# Side-chain swaps in a minibinder against a DUF7355 domain-containing protein

The target is a DUF7355 domain-containing protein.

Target sequence: MFPTYSEIVKVVFSQIVSDYLYESVDVSTELKVHGRLSAILEIMFPDAVDAITVQLTPGAAFAIVPFKIDNRILAISCKMDFQKQTVVVEAI

Starting binder sequence: SEAAERDERLYIYLAAAYLVIFLLGLDFEEYVRDARREFLRNGGSEAAFEEFLRAVRRAHRRRDEGLDAVAAVFREFARRARRRVQQ

The two are predicted to dock like this:
Amino acid sequence: MFPTYSEIVKVVFSQIVSDYLYESVDVSTELKVHGRLSAILEIMFPDAVDAITVQLTPGAAFAIVPFKIDNRILAISCKMDFQKQTVVVEAI
Amino acid sequence: SEAAERDERLYIYLAAAYLVIFLLGLDFEEYVRDARREFLRNGGSEAAFEEFLRAVRRAHRRRDEGLDAVAAVFREFARRARRRVQQ
């Protein structure tokens, strides 16, 4: 019934990146995406998020969301392809 | 307290679930029914759920302002829940 953590990250990442689809692919845009993603996900994972990475390229956006649960480090990897507007999420 | 820690974990998860409902335009009242059931099933009280629900309804009323506004509502609620854990 309720979404998994991977599904939550997928939906939030997709929405945030979609807000910048038609902006320049540059460091300024990358920092905005990183900042919003970090702020939202840290609220939802207050004890676990170490460092979120975001990379924008002309063809795709990527993020890695690492977090720590029960003394284990888990990570969720996200990619959004800009032409297909498809998002792939993978636990690593 | 164990109860406060349980409530905090449930609130975080249920707030995260609401973000998906909001972003995908899913049924709000169905979310509320399911969230209540999940909270109570995990040992939460009806009173604690009603407090959370007030925050959810505030977030839902502000949904047209966008994701950041919705998240800000839950940030404030989370601060209150965290203070209870620390007592």

All structures here are computed rather than measured, as is every verdict on whether a swap strengthens, weakens or maintains binding.

1. The starting binder is the first baseline. What happens when it receives both Leu14→Tyr in helix 1 and Ala35→Phe in helix 2? Result: The variant is far less likely to bind, by the model, and the baseline stands. Both original residues lie against the target's Phe2, and the variant has no reliable modelled placement on the target. Two added aromatic rings may crowd the space that Phe2 occupies, though this round cannot divide the blame between them.

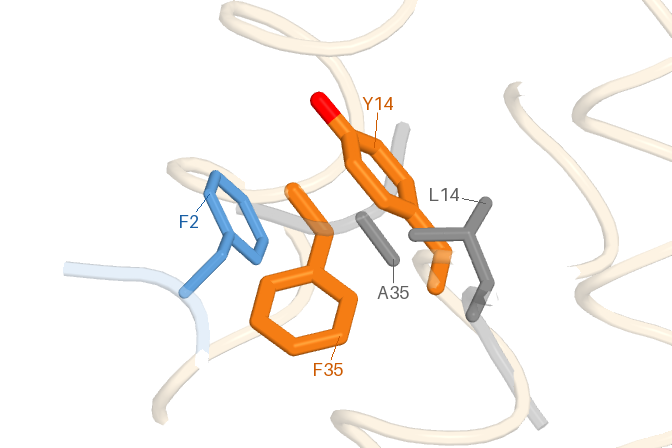
Leu14→Tyr and Ala35→Phe are shown with target Phe2, with old side chains in gray, new ones in orange and the target in blue. Throughout, dashed lines are the polar contacts of just the one model drawn; only those that persist from model to model count as bonds in the text.

2. How does the binder fare with Ala17→Tyr in helix 1? Result: It is predicted to bind far more weakly, so the swap is dropped. The methyl group of the binder's Ala17 fits against target Phe2 and Pro3. With tyrosine there, no dependable complex emerges, which suggests that the spot has too little room for a large ring.

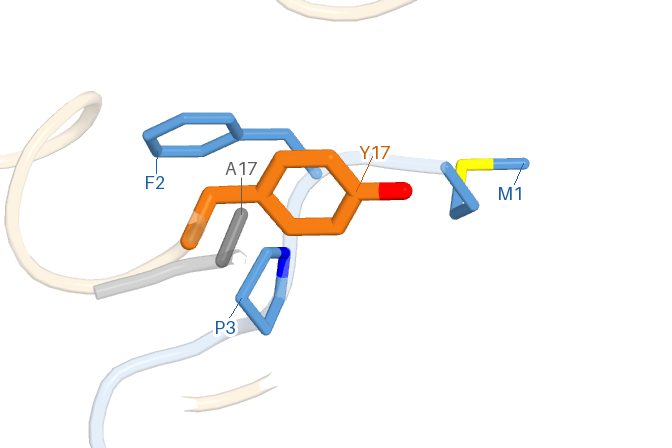
Ala17→Tyr is shown with target Met1, Phe2 and Pro3.

3. What does Ala17→Asp do at the same binder position? Result: This swap is predicted to be severely damaging, and alanine stays. The modelled binding arrangement becomes uncertain, so no contacts can be assigned to the aspartate. It is much smaller than tyrosine, but burying its charge against the target's nonpolar Phe2 and Pro3 would mean shedding water with no compensating partner. The position appears to suit a side chain that is both small and nonpolar.

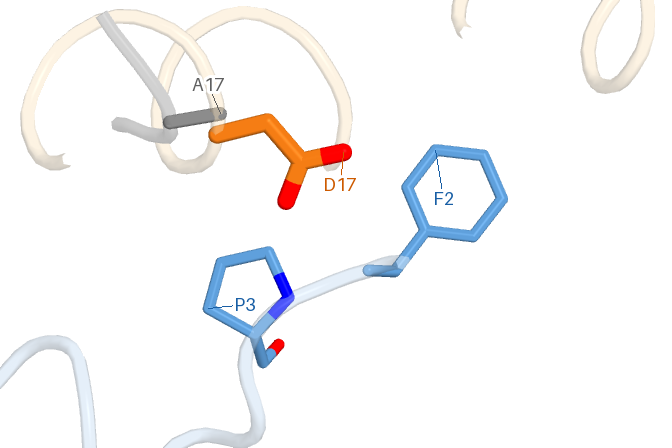
Ala17→Asp is shown with target Phe2 and Pro3.

4. What follows from Arg82→His in the binder's helix 4? Result: The swap is predicted to be tolerated, with no clear gain, and the baseline is unchanged. Arg82 forms a salt bridge with target Asp47, whereas histidine makes no lasting contact with the target. Meanwhile, the binder's Arg75 gains a salt bridge to target Glu42. The new pairing may offset the loss, or the original bridge may contribute little, as is common for charge pairs exposed to water.

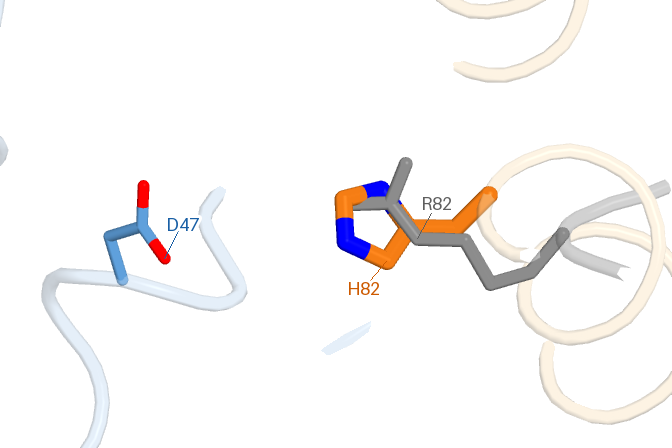
Arg82→His is shown with target Asp47.

5. How do Val20→Lys and Leu23→Arg, made together in helix 1, affect the binder? Result: By the model, binding becomes much less likely, and neither swap is kept. In the baseline, Val20 rests on target Pro3, Ile8 and Val11, while Leu23 meets target Val11, Val12 and Gln15. The variant cannot be positioned with confidence. Long, positively charged side chains are probably a poor match for this largely hydrophobic surface, although their separate effects are unknown.

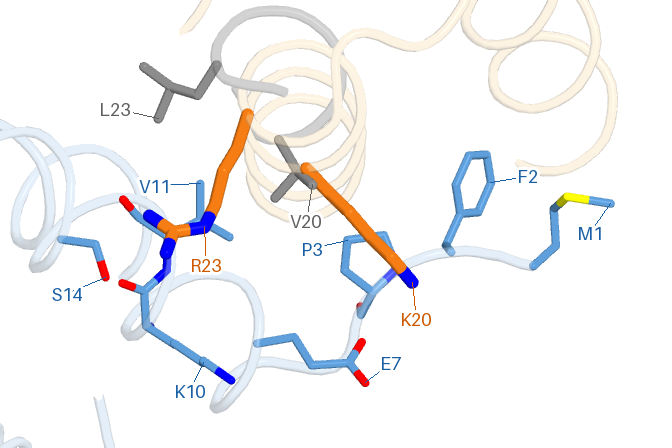
Val20→Lys and Leu23→Arg are overlaid on the baseline's pose, with target residues including Pro3, Glu7, Lys10, Val11 and Ser14.

6. What is the effect of Leu14→Lys in the binder's helix 1? Result: The variant is predicted to bind much more weakly and is set aside. Leu14 offers a branched hydrocarbon surface to the target's Phe2, and with lysine the model finds no trustworthy binding arrangement. A flexible, charged side chain presumably makes a poorer wall around the aromatic ring. Because this swap comes alone, it shows that the prediction is sensitive to position 14 itself.

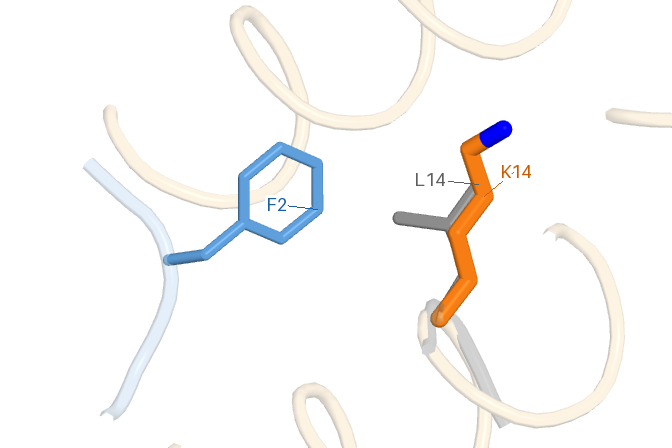
Leu14→Lys is shown with target Phe2.

7. How does the binder respond to Ala16→Gly in helix 1? Result: It is predicted to bind far more tightly, and this variant becomes the baseline. Ala16 presses against target Ile8 and Met44, which glycine only grazes. Contacts also shift along the binder's helix 4: Arg75 trades target Ile43 for Glu42, Arg79 forms a salt bridge with that same glutamate, and Arg82 gains contact with target Pro46. Glycine usually costs a helix some stability, but removing the methyl group may let this one settle more comfortably against the target. A side chain that touches the target is not necessarily helping.

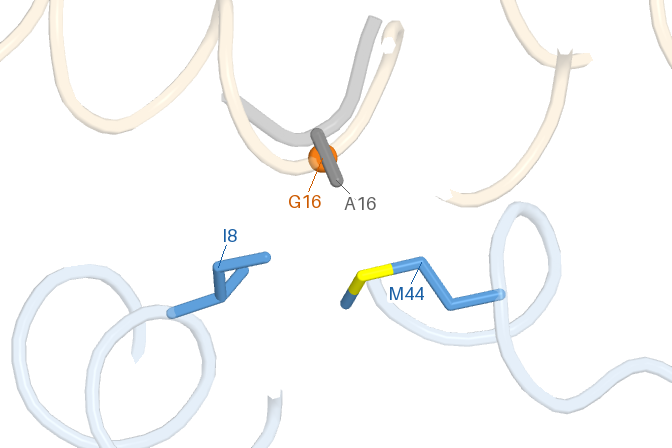
Ala16→Gly is shown with target Ile8 and Met44.

8. With Gly16 in place, what does Asp34→Glu in the binder's helix 2 do? Result: Predicted binding is about the same, so the baseline keeps aspartate. Either acid lies against target Phe2, and in the variant the binder's Ala35 also makes fuller contact with that residue. The swap preserves the charge and adds one methylene group, a difference this site seems to accommodate without benefit.

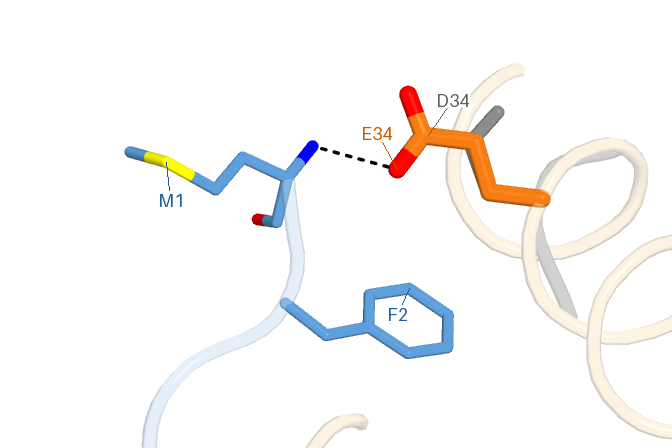
Asp34→Glu is shown with target Met1 and Phe2.

9. What happens when the binder takes Val20→Phe in helix 1 together with Arg82→Lys in helix 4? Result: The pair is predicted to be advantageous, and both swaps enter the baseline. Phe20 keeps valine's contacts with target Pro3, Ile8 and Val11 and also reaches Glu7. Lys82 has no persistent partner, giving up arginine's contact with target Pro46 and its salt bridge to Asp47. Elsewhere, binder Leu19 gains contact with target Ile43, binder Tyr13 loses contact with target Ile8, and the bridge from binder Arg79 to target Glu42 disappears. Broader coverage by the phenyl ring is a possible explanation, but neither swap can be credited alone.

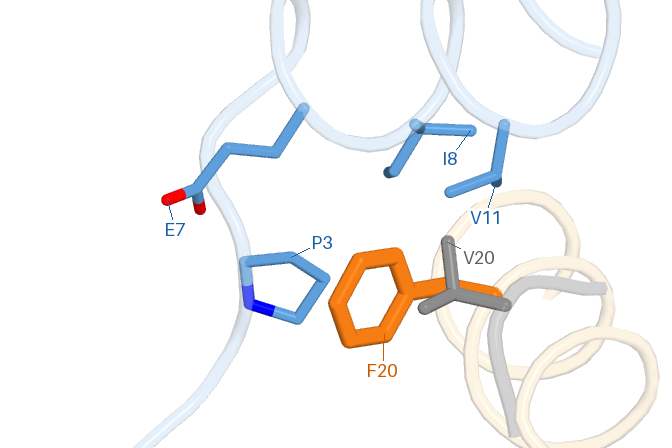
Val20→Phe is shown with target Pro3, Glu7, Ile8 and Val11.

10. How does Tyr13→Val in helix 1 change the binder's prospects? Result: Much weaker binding is predicted, and tyrosine is retained. Tyr13 nestles against target Phe2 and Tyr5 and forms a hydrogen bond to the backbone of target Pro3. Valine merely brushes Tyr5, and the binder's Tyr31 also loses its contact with Phe2. The short side chain has neither the ring's reach nor its hydroxyl group, and both losses may matter.

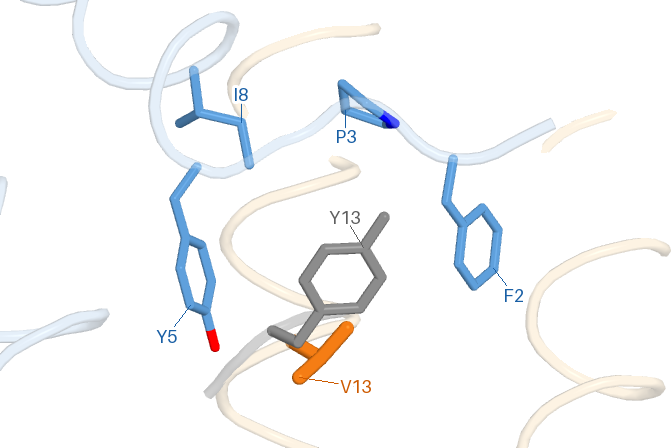
Tyr13→Val is shown with target Phe2, Pro3, Tyr5 and Ile8.

11. What comes of combining Leu23→Lys in the binder's helix 1 with Ala35→Gln in helix 2? Result: The combination is predicted to be highly damaging, leaving the baseline as it is. Leu23 covers target Val11, Val12 and Gln15, whereas Ala35 only skims target Phe2 in this baseline. The variant yields no convincing complex. As in round 5, a charge beside the target's valines is a plausible cause, but the larger side chain at binder position 35 could also interfere.

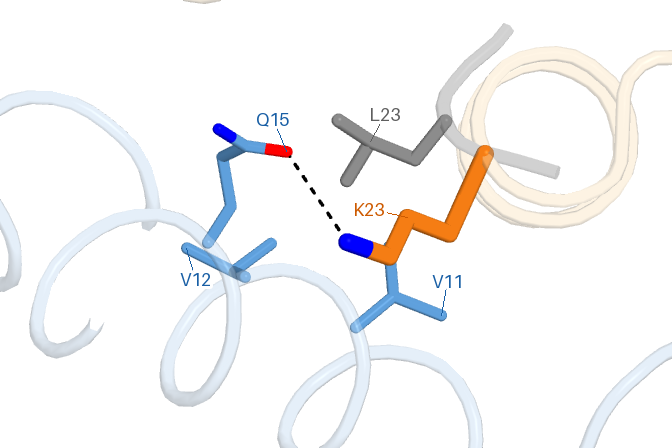
Leu23→Lys is shown with target Val11, Val12 and Gln15.

12. How does the binder fare with Phe20→Gln in helix 1 and Asp68→Gln in helix 4? Result: The model rates it far less likely to bind, and both swaps are discarded. Phe20 spans target Pro3, Glu7, Ile8 and Val11, and Asp68 forms a salt bridge with target Arg36. The variant's placement is too uncertain to reveal new contacts. One glutamine brings a polar amide to a mostly nonpolar patch, and the other removes the charge needed for the bridge. Either or both could account for the decline.

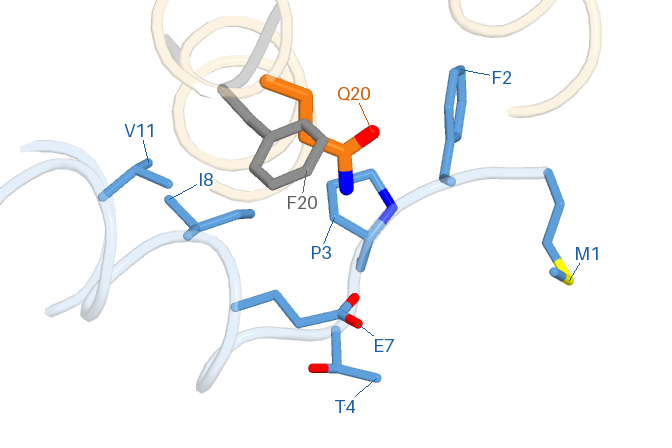
Phe20→Gln is overlaid on the baseline's pose, with target residues including Pro3, Glu7, Ile8 and Val11.

13. What is the effect of Ile12→Arg in the binder's helix 1? Result: The variant is predicted to bind more tightly and takes over as the baseline. Ile12 touches target Met44 and Pro46, and arginine keeps both while adding Ile43. Its long hydrocarbon stem can probably lie along these nonpolar residues while its charged tip stays in water. No salt bridge appears for Arg12, so the added reach is the more likely explanation.

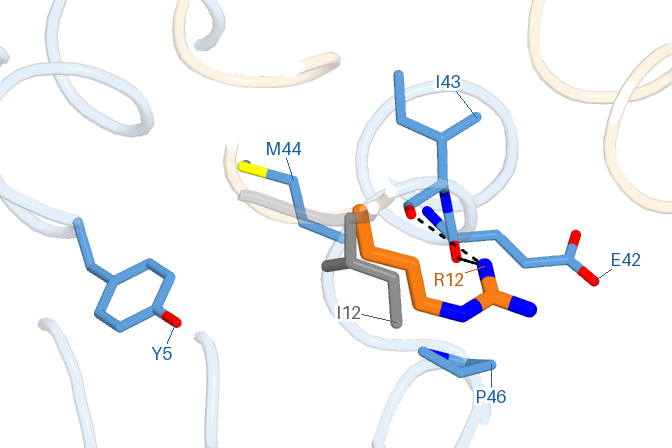
Ile12→Arg is shown with target Tyr5, Glu42, Ile43, Met44 and Pro46.

14. What do Tyr13→Ile in helix 1 and Ala35→Val in helix 2 do to the binder? Result: Together they are predicted to weaken binding greatly, and neither is carried forward. No well-defined complex is obtained. Isoleucine is hydrophobic, but it cannot reproduce tyrosine's hydrogen bond to the target's Pro3 backbone or offer a ring to target Phe2 and Tyr5. That reading agrees with round 10, although replacing Ala35, which lies just within reach of target Phe2, may contribute.

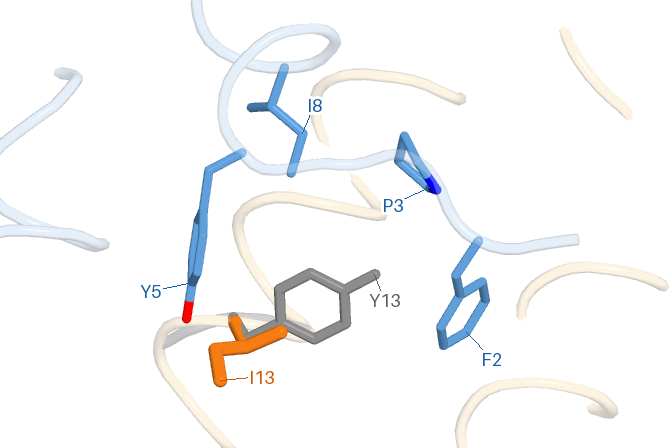
Tyr13→Ile is overlaid on the baseline's pose, with target Phe2, Pro3, Tyr5 and Ile8.

15. What follows when Phe20→Val in the binder's helix 1 is paired with Asp34→Glu in helix 2? Result: The variant is about as likely to bind, by the model, and the baseline stands. Val20 holds on to target Pro3, Ile8 and Val11 but no longer reaches Glu7, while Glu34 meets target Phe2 as aspartate does. Binder Tyr13 regains target Ile8, and binder Glu38 and Leu67 lose touch with target Phe2 and Gln15, respectively. Either hydrophobic residue seems to serve at position 20, which cautions against attributing the gain in round 9 to the ring alone.

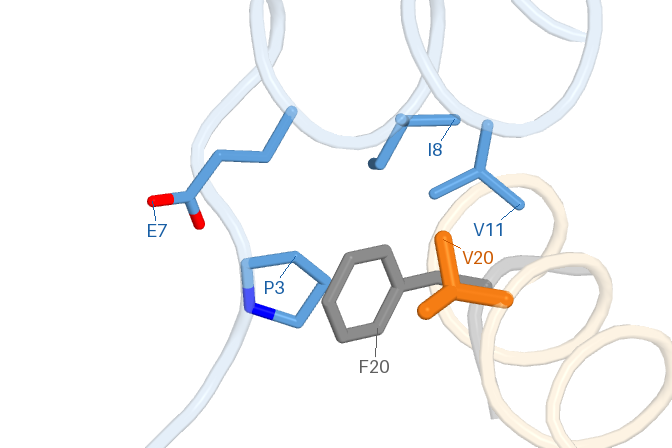
Phe20→Val is shown with target Pro3, Glu7, Ile8 and Val11.

16. How does the current baseline respond to Asp34→Glu alone? Result: The swap is predicted to be tolerated, with essentially no change, and is not adopted. Position 34 stays in contact with target Phe2, binder Tyr13 gains target Ile8, and binder Glu38 loses Phe2. Since glutamate is neutral by itself, it is unlikely to be masking a large penalty from valine in round 15.

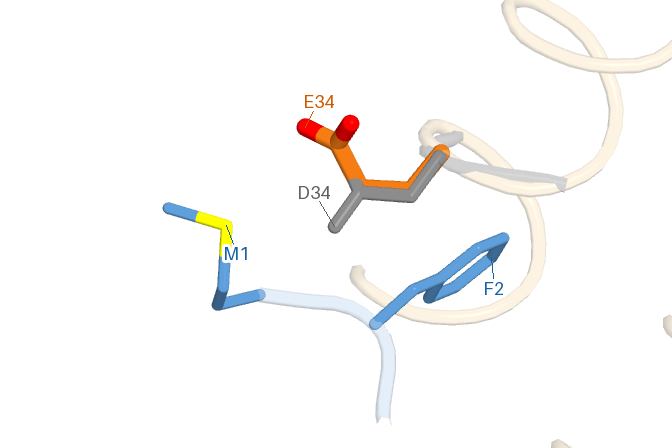
Asp34→Glu is shown with target Met1 and Phe2.

The best design overall is the one from round 13. It carries Ile12→Arg, Ala16→Gly, Val20→Phe and Arg82→Lys, has a confidently modelled interface, and is predicted to bind far more tightly than the starting binder.

Final binder sequence: SEAAERDERLYRYLAGAYLFIFLLGLDFEEYVRDARREFLRNGGSEAAFEEFLRAVRRAHRRRDEGLDAVAAVFREFARRAKRRVQQ

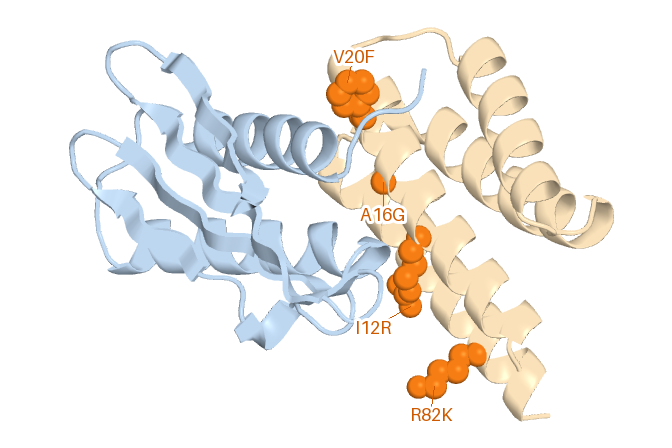
The whole final complex is shown with the target in pale blue, the binder in pale orange and the side chains that differ from the start as orange spheres.

The predictions favor a binder that closely surrounds the target's Phe2 and Pro3. On the binder, this calls for tyrosine at position 13, with its ring and its hydrogen bond to the target backbone, a nonpolar leucine at 14 and a small alanine at 17. Binder Tyr31, Asp34 and Glu38 complete the surroundings of Phe2, with glutamate doing equally well at 34. Along the target helix bearing Ile8, Val11 and Val12, the favored binder residues are hydrophobic: phenylalanine or valine at 20 and leucine at 23. Near target Met44, the model prefers glycine to alanine at binder position 16 and arginine to isoleucine at 12.

The binder's helix 4 adds contacts from Leu67 and Ala71 to target Ile40 and from Phe74 to target Ile43, a hydrogen bond from Arg75 to the target's Ala39 backbone, and a salt bridge from Asp68 to target Arg36. None of these is tested alone, while the bridge from binder position 82 appears dispensable. The predictions argue against a short aliphatic residue at binder position 13, lysine at 14, and a large ring or an acid at 17. On the less direct evidence of paired swaps, they also discourage charged or polar residues at 20, positive charge at 23 and larger side chains at 35.